User: The target is RNase P protein component 4: MREAREAVRFLVQEVYKDPQSGLSELQARLARRMAQKFRLKMPYELRILFCKRCKAYSPPIFGKTIRIRKGRIIFTCLRCGKKYRLFYKDVNRSSADRPSSP

The starting nanobody, numbered sequentially along its chain, is: QVQLVESGGGLAKPGGSLRLSCVATGTLSNIFYMGWYRQAPGKDRELVAEIFIGGATNYADSVKGRFTISRDDAKNAVYLQMSDLKSEDTAVYYCNILDIIDDDDGPEPTLYWGQGTRVTVSS

The predicted pose of the binder on its target:
Amino acid sequence: MREAREAVRFLVQEVYKDPQSGLSELQARLARRMAQKFRLKMPYELRILFCKRCKAYSPPIFGKTIRIRKGRIIFTCLRCGKKYRLFYKDVNRSSADRPSSP
Amino acid sequence: QVQLVESGGGLAKPGGSLRLSCVATGTLSNIFYMGWYRQAPGKDRELVAEIFIGGATNYADSVKGRFTISRDDAKNAVYLQMSDLKSEDTAVYYCNILDIIDDDDGPEPTLYWGQGTRVTVSS
Repeated sequence: MREAREAVRFLVQEVYKDPQSGLSELQARLARRMAQKFRLKMPYELRILFCKRCKAYSPPIFGKTIRIRKGRIIFTCLRCGKKYRLFYKDVNRSSADRPSSP
Repeated sequence: QVQLVESGGGLAKPGGSLRLSCVATGTLSNIFYMGWYRQAPGKDRELVAEIFIGGATNYADSVKGRFTISRDDAKNAVYLQMSDLKSEDTAVYYCNILDIIDDDDGPEPTLYWGQGTRVTVSS
């Protein structure tokens, strides 16, 4: 259990060092298989490496576009166009003007 | 409680350089994203540069080749090195940081914004 969790963390760190390397997709898929096999909570940075619709390896920037809107982040898979929303809490409101998100 | 503090703005001449800094106070968990945005008077805010966990970057077309974003996770900081400044770069520059706390209740993303630092480019 602890060894499997540490292995998943290590593989994800390696993917983010170079998301387009020849091994990064294989490392990401291995990390996902290990998390599923050992019933580990899958960290968000691993989940976002894939598209749930088309199953593509779709890392941020290289496989998905990212747009920040008011209250949400919109990821769009570049392979199939599926949009994913991540709602966020907007904090540290300035006493001066804060730019609004379109 | 996390606050972002921008610094490094000011007056520059065309062709000059400035380095913006944005430092977070407090404790962050997983810094997924850091970005620089700008807003000129009477215009909408626009993305300038962004950097993700793992170091991948993206730039607005208008600043490619002139600006460089970088991050220092040990200091909870993001930087914008601006070179070959032009009058159209005049704006208030804002940083943001997306922190994701991934606990038993699932991911809790929080987007923090700074208060801005003014950059003026004029001859």

Model: All structures and binding effects discussed here are computed predictions, not measurements.

User: Does the binder's P109L variant show enhanced affinity over the starting design?

Model: Yes, predicted affinity is greatly enhanced, and P109L is carried forward. In CDR3, proline rests against target L86 and Y88 and forms a backbone hydrogen bond with target K89. Leucine keeps these contacts and also reaches target Y44, so its longer nonpolar side chain probably fills this hydrophobic patch better. Elsewhere, binder F32 picks up target Y16.

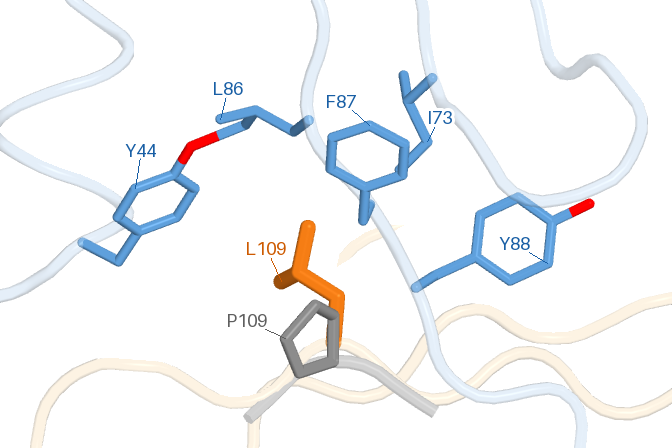
P109L is shown with the old side chain gray, the new one orange, and target Y44, I73, L86, F87 and Y88 blue. Here and below, any dashes link polar atoms that lie close in one sampled model; a bond that most other predictions lack is treated as absent in the text.

User: Choose one label for L109I: beneficial, detrimental, or neutral.

Model: Detrimental, by a large predicted margin. Isoleucine still meets target L86 and Y88 and bonds to the K89 backbone, but misses Y44. It is the same size as leucine and branches closer to the backbone, which suggests that shape matters here as well as hydrophobicity.

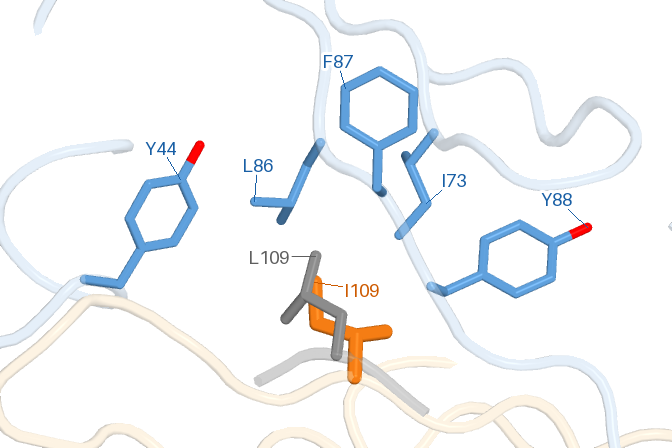
L109I is shown beside target Y44, L86 and Y88.

User: Where does the variant with L98N, D105Q and Y112L land relative to the best design so far?

Model: Far below it in predicted binding. Before these CDR3 mutations, L98 touches target I73, Y112 touches target V91, and D105 has no stable partner. The variant cannot be placed reliably on the target, so its contacts are unknown. Putting polar asparagine beside I73 may be costly, but no mutation can be singled out.

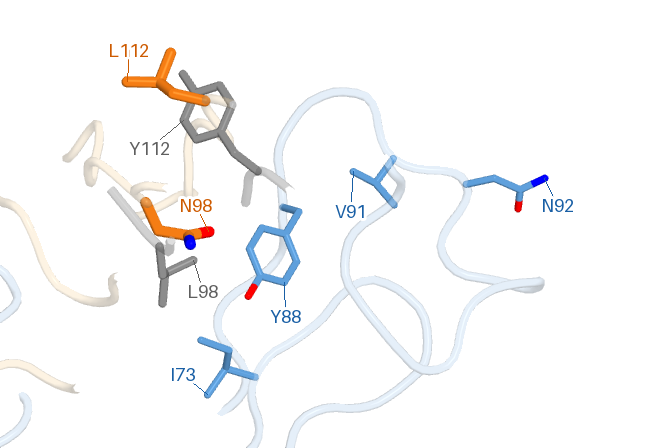
L98N and Y112L are shown with target I73, Y88, V91 and N92.

User: F32L: keep or toss, binding-wise?

Model: Toss; predicted binding worsens sharply. The CDR1 phenylalanine spans target Y16, I48 and I66. Leucine holds on to I48 and meets target Y44 instead of the others, while the binder shifts and its L109 loses Y44. The broad aromatic ring seems to help seat the binder.

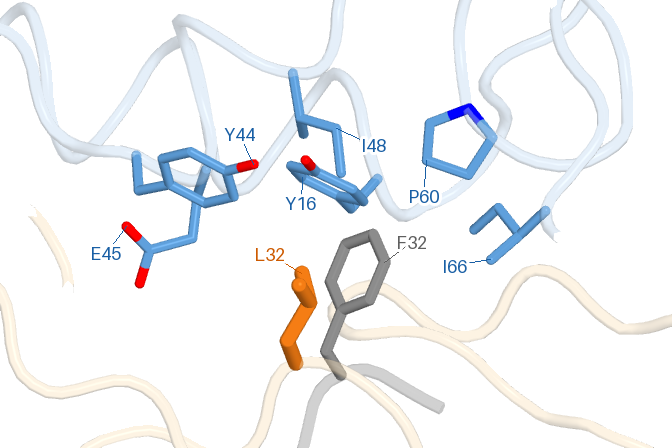
F32L is shown among target Y16, Y44, I48 and I66.

User: Is it true that L109A would leave binding to the target unaffected?

Model: No, binding is expected to drop steeply. Alanine retains target L86, Y88 and the K89 backbone bond but falls short of Y44, probably leaving the patch underfilled. A new salt bridge from binder D102 to target R47 does not make up the difference.

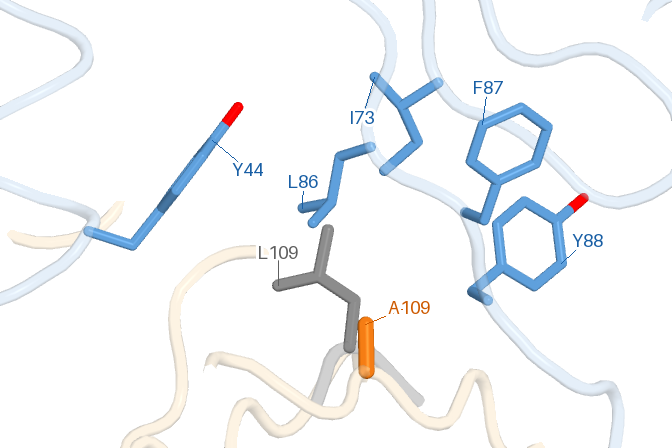
L109A is shown near target Y44, L86 and Y88.

User: Is L109D an upgrade?

Model: No, it is predicted to be a major downgrade. No dependable bound arrangement emerges, so there are no new contacts to compare. Aspartate would bring a negative charge to where leucine lies against target Y44, L86 and Y88, and shedding water from that charge is likely to be expensive.

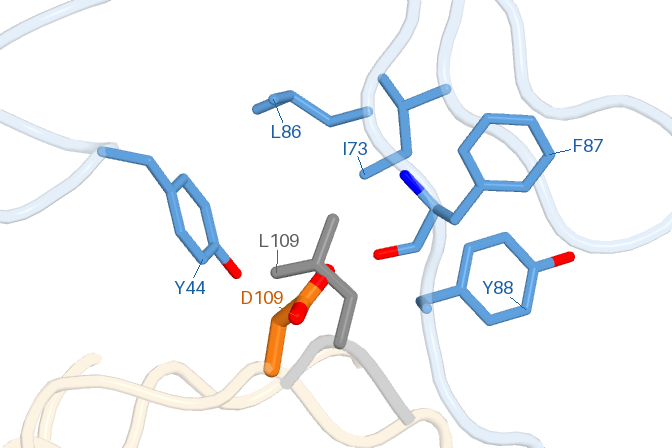
L109D is shown with target Y44, I73, L86 and Y88.

User: Does the I100H variant show enhanced affinity over the best design so far?

Model: No, computed affinity is much diminished. I100, in CDR3, leans on target Y44. Histidine does too, and adds a hydrogen bond to target E45, while binder F32 loses target Y16. The local contacts do not explain so large a decline, but they show that an added hydrogen bond guarantees no gain.

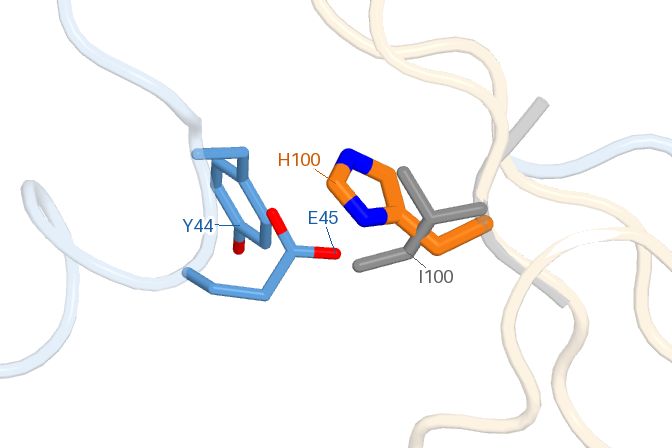
I100H is shown next to target Y44 and E45.

User: Which label fits I53T: beneficial, detrimental, or neutral?

Model: Neutral, as modelled. Both side chains at this CDR2 position contact target Y16. Threonine branches like isoleucine and retains a methyl group, which may be enough for that contact. The best design so far still carries only P109L.

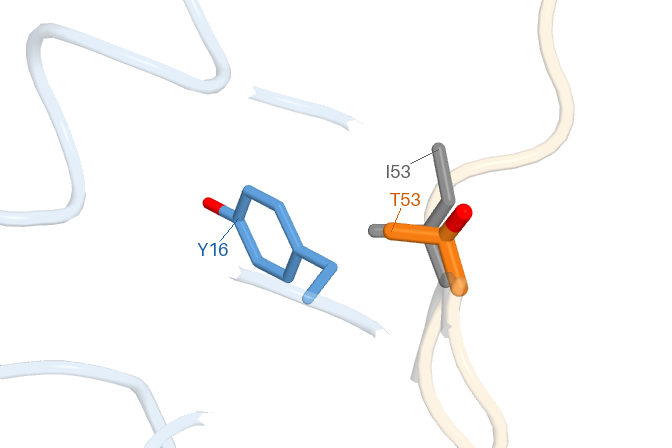
I53T is shown against target Y16.

User: Where does L109G land relative to the best design so far?

Model: The prediction puts it far below. Glycine forms backbone hydrogen bonds with target F87 and K89, but all of leucine's packing against target Y44, L86 and Y88 disappears. Backbone pairing apparently cannot replace the side chain, and glycine may also loosen the loop.

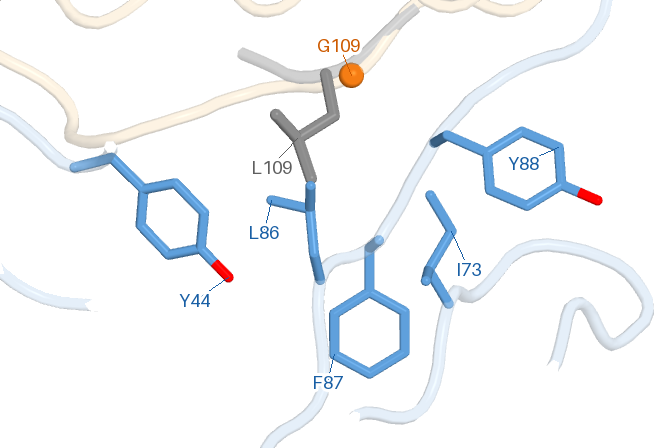
L109G is shown alongside target Y44, L86, F87 and Y88.

User: For binding, is G54V one to keep or toss?

Model: Toss; modelled binding is much weaker. G54, in CDR2, only grazes target Y16 and K17. Valine presses against target Y16, P19 and P60, but binder F32 loses Y16, and binder L109 and N30 lose target Y44 and E45, respectively. The extra bulk may disturb more valuable contacts elsewhere.

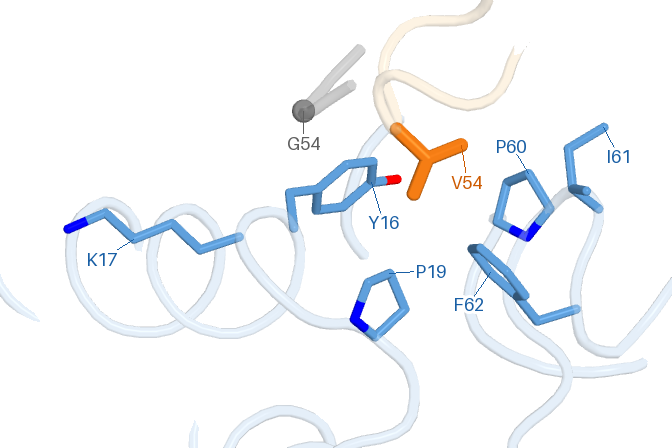
G54V is shown with target Y16, K17, P19 and P60.

User: Would F32V leave binding unaffected?

Model: No, predicted binding falls a long way. Valine gives up the ring's contacts with target Y16, I48 and I66 and touches only target Y44. The binder changes position, as it does with leucine here, suggesting that a smaller aliphatic group cannot stand in for the ring.

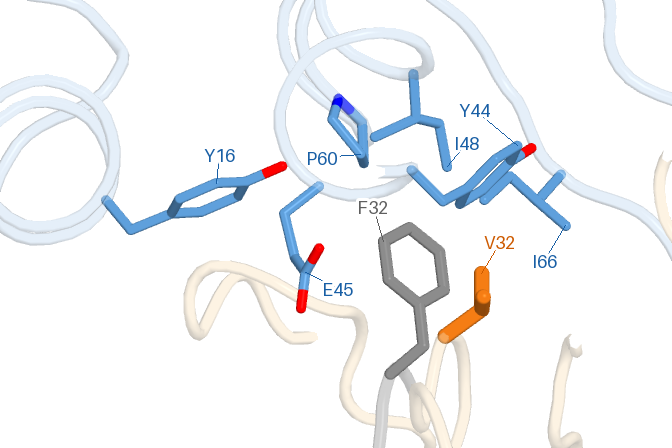
F32V is shown amid target Y16, Y44, I48 and I66.

User: Is the combination of F32Q, D103Y and Y112M an upgrade?

Model: No, a severe downgrade in the predictions. It replaces the F32 ring and, in CDR3, both D103, which has a backbone hydrogen bond to target K41, and Y112, which touches target V91. The resulting complex is too uncertain to interpret. Losing the ring is a plausible cause given earlier rounds, though this round does not isolate it.

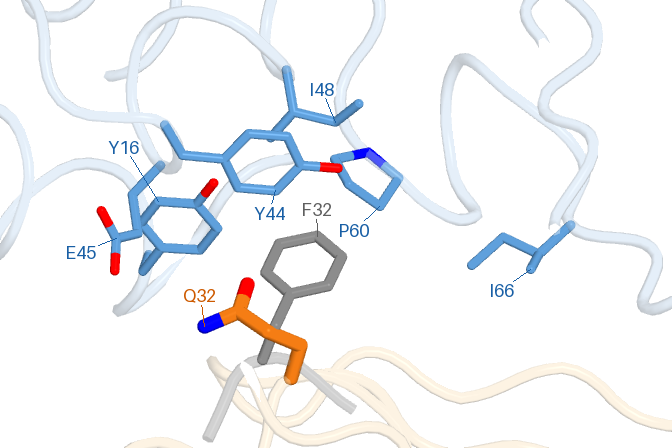
F32Q is shown with target Y16, I48 and I66.

User: Does G54I enhance affinity over the best design so far?

Model: No, expected affinity is strongly diminished. Where glycine merely brushes the surface, isoleucine contacts target Y16, P19, P60 and F62. As with valine, binder F32 loses Y16 and binder N30 loses its hydrogen bond to target E45. Binder F52 also loses P60. Both substitutions suggest there is little room for a branched side chain.

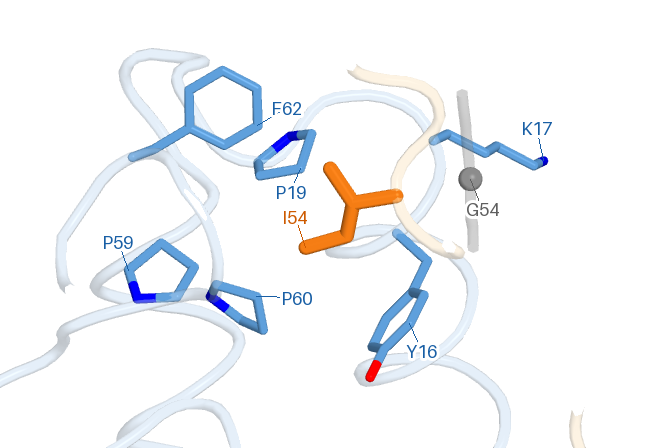
G54I is shown near target Y16, P19, P60 and F62.

User: Choose one label for A56V, E108H and L111I together: beneficial, detrimental, or neutral.

Model: Beneficial by prediction, and all three join P109L in the best design so far. In CDR2, A56 touches only target F62, whereas valine also reaches P19 and I61. In CDR3, E108 hardly meets target K89, whereas histidine lies against F87, Y88 and K89. L111I keeps target I68 and trades Y88 and a K89 backbone bond for target G71, R72 and I73.

Binder L109 meanwhile loses target L86 and Y88 and now sits against Y44 and I73. Wider coverage of largely nonpolar surface may explain the gain, but each mutation's share is unknown.

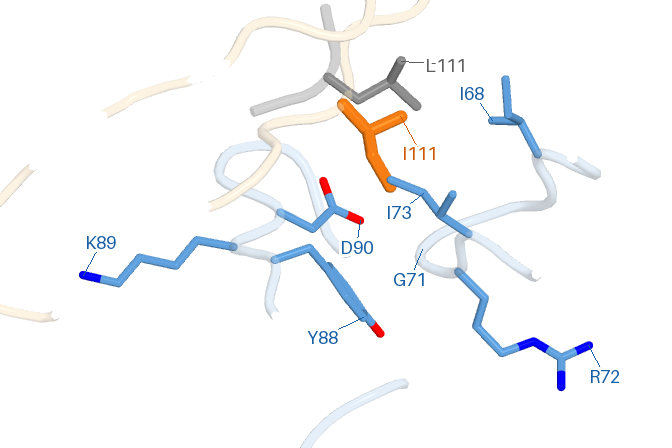
L111I is shown with target I68, G71, R72, I73 and Y88.

User: Where does L109R land relative to that design?

Model: Far below it in computed binding. Arginine keeps leucine's contacts with target Y44, I73 and the K89 backbone, adds L86 and Y88, and hydrogen-bonds to Y44. However, the binder shifts, and its L98, I100 and D105 lose packing against target I68, E45 and K89, respectively. Reaching Y44 is evidently not enough, and a long, charged side chain probably fits this patch poorly.

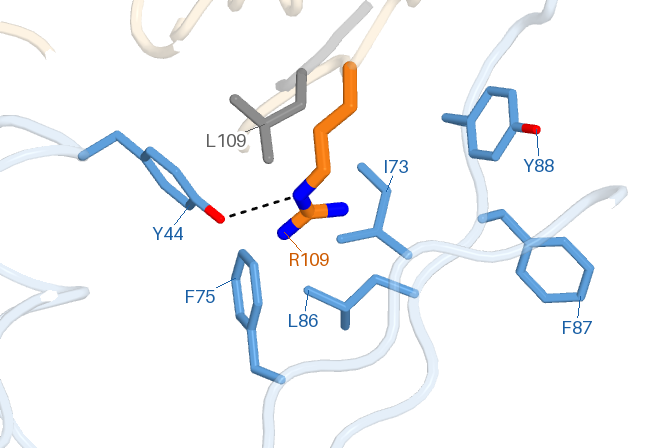
L109R is shown among target Y44, I73, L86 and Y88.

User: Y33R: keep or toss?

Model: Keep; predicted binding improves, so Y33R enters the best design so far. The CDR1 tyrosine rests on target I68, while arginine instead hydrogen-bonds to the backbone of target I66. Even a hydrophobic residue offers a polar backbone carbonyl, and arginine has the reach and donor groups to use one. That bond may outweigh the lost packing, which includes binder L98 against target I73.

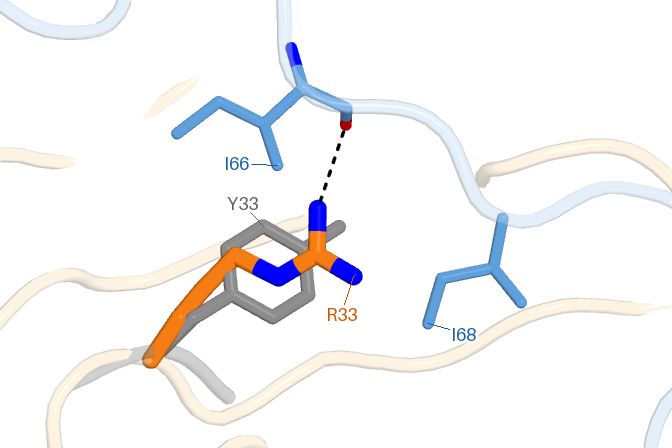
Y33R is shown beside target I66 and I68.

User: Is it true that I53V, L109G and I111L together would leave binding unaffected?

Model: No, a large drop is predicted. V53 preserves the contact with target Y16. G109 bonds to the target backbone but gives up Y44 and I73. L111 keeps target Y88 and exchanges I68 and I73 for D90 and backbone bonds to K89 and V91. The binder moves, and its R33 loses the bond to target I66. L109G is a likely contributor, since it fares badly alone, but the others may matter too.

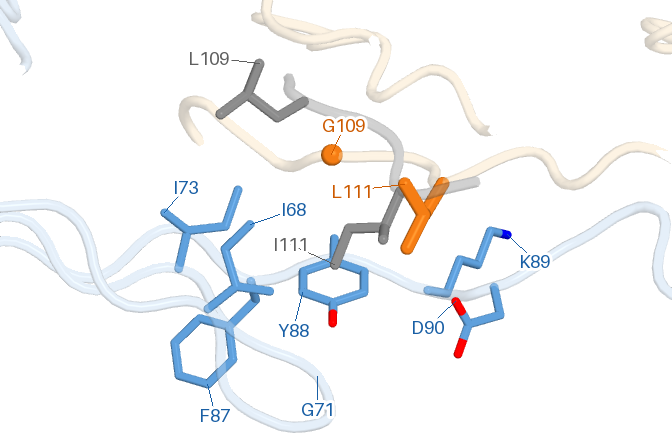
I111L and L109G are shown with target I68, I73, Y88 and K89.

User: Is combining N30G, R33H and D105S an upgrade?

Model: No, it is modelled as a big downgrade. In CDR1, N30 now only skims target E45, and glycine has no lasting contact. H33 touches target I68 but lacks arginine's bond to the I66 backbone. In CDR3, D105 now lies against target F87 and forms a salt bridge with K89, and serine does neither. Losing either polar link could hurt, but their effects cannot be separated.

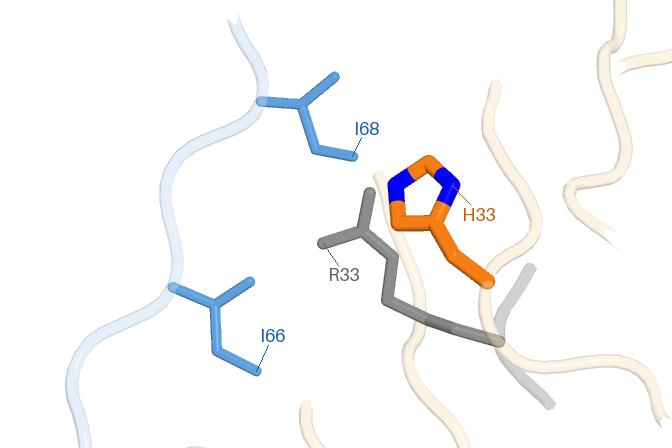
R33H is shown next to target I66 and I68.

User: Which design is best overall?

Model: The one carrying Y33R, A56V, E108H, P109L and L111I. It is predicted to bind far better than the starting design, and its interface is modelled with confidence.

Its sequence is: QVQLVESGGGLAKPGGSLRLSCVATGTLSNIFRMGWYRQAPGKDRELVAEIFIGGVTNYADSVKGRFTISRDDAKNAVYLQMSDLKSEDTAVYYCNILDIIDDDDGPHLTIYWGQGTRVTVSS

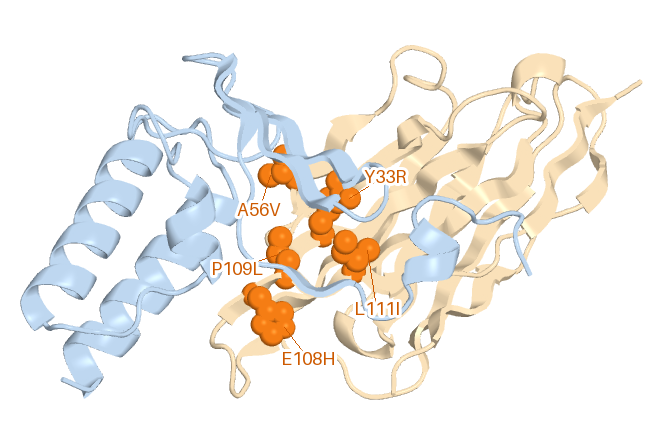
The whole final complex is shown with the target pale blue, the binder pale orange, and side chains that differ from the start as orange spheres.

User: What does this target want from a binder?

Model: The predictions favor well-fitted hydrophobic side chains, most clearly at binder positions 32 and 109. Phenylalanine at 32 spans target Y16, E45, I48 and I66, and leucine at 109 meets target Y44 and I73 while pairing with the K89 backbone. Binder V56, H108 and I111 are favored as a group, with valine against target P19, I61 and F62, histidine along target F87 to K89, and isoleucine against target I68, I73 and Y88.

Among polar contacts, the predictions favor arginine at binder position 33, reaching the target I66 backbone. The best design also pairs binder D102 with target K41, and binder D103 and D105 with target K89, though no round tests these salt bridges alone. Binder position 53 tolerates threonine as well as isoleucine.

The predictions disfavor smaller aliphatic residues at binder position 32, branched bulk in place of G54, histidine in place of I100, and small, charged or differently branched replacements for L109. Extra contacts at one position tend not to pay when they displace the packing elsewhere.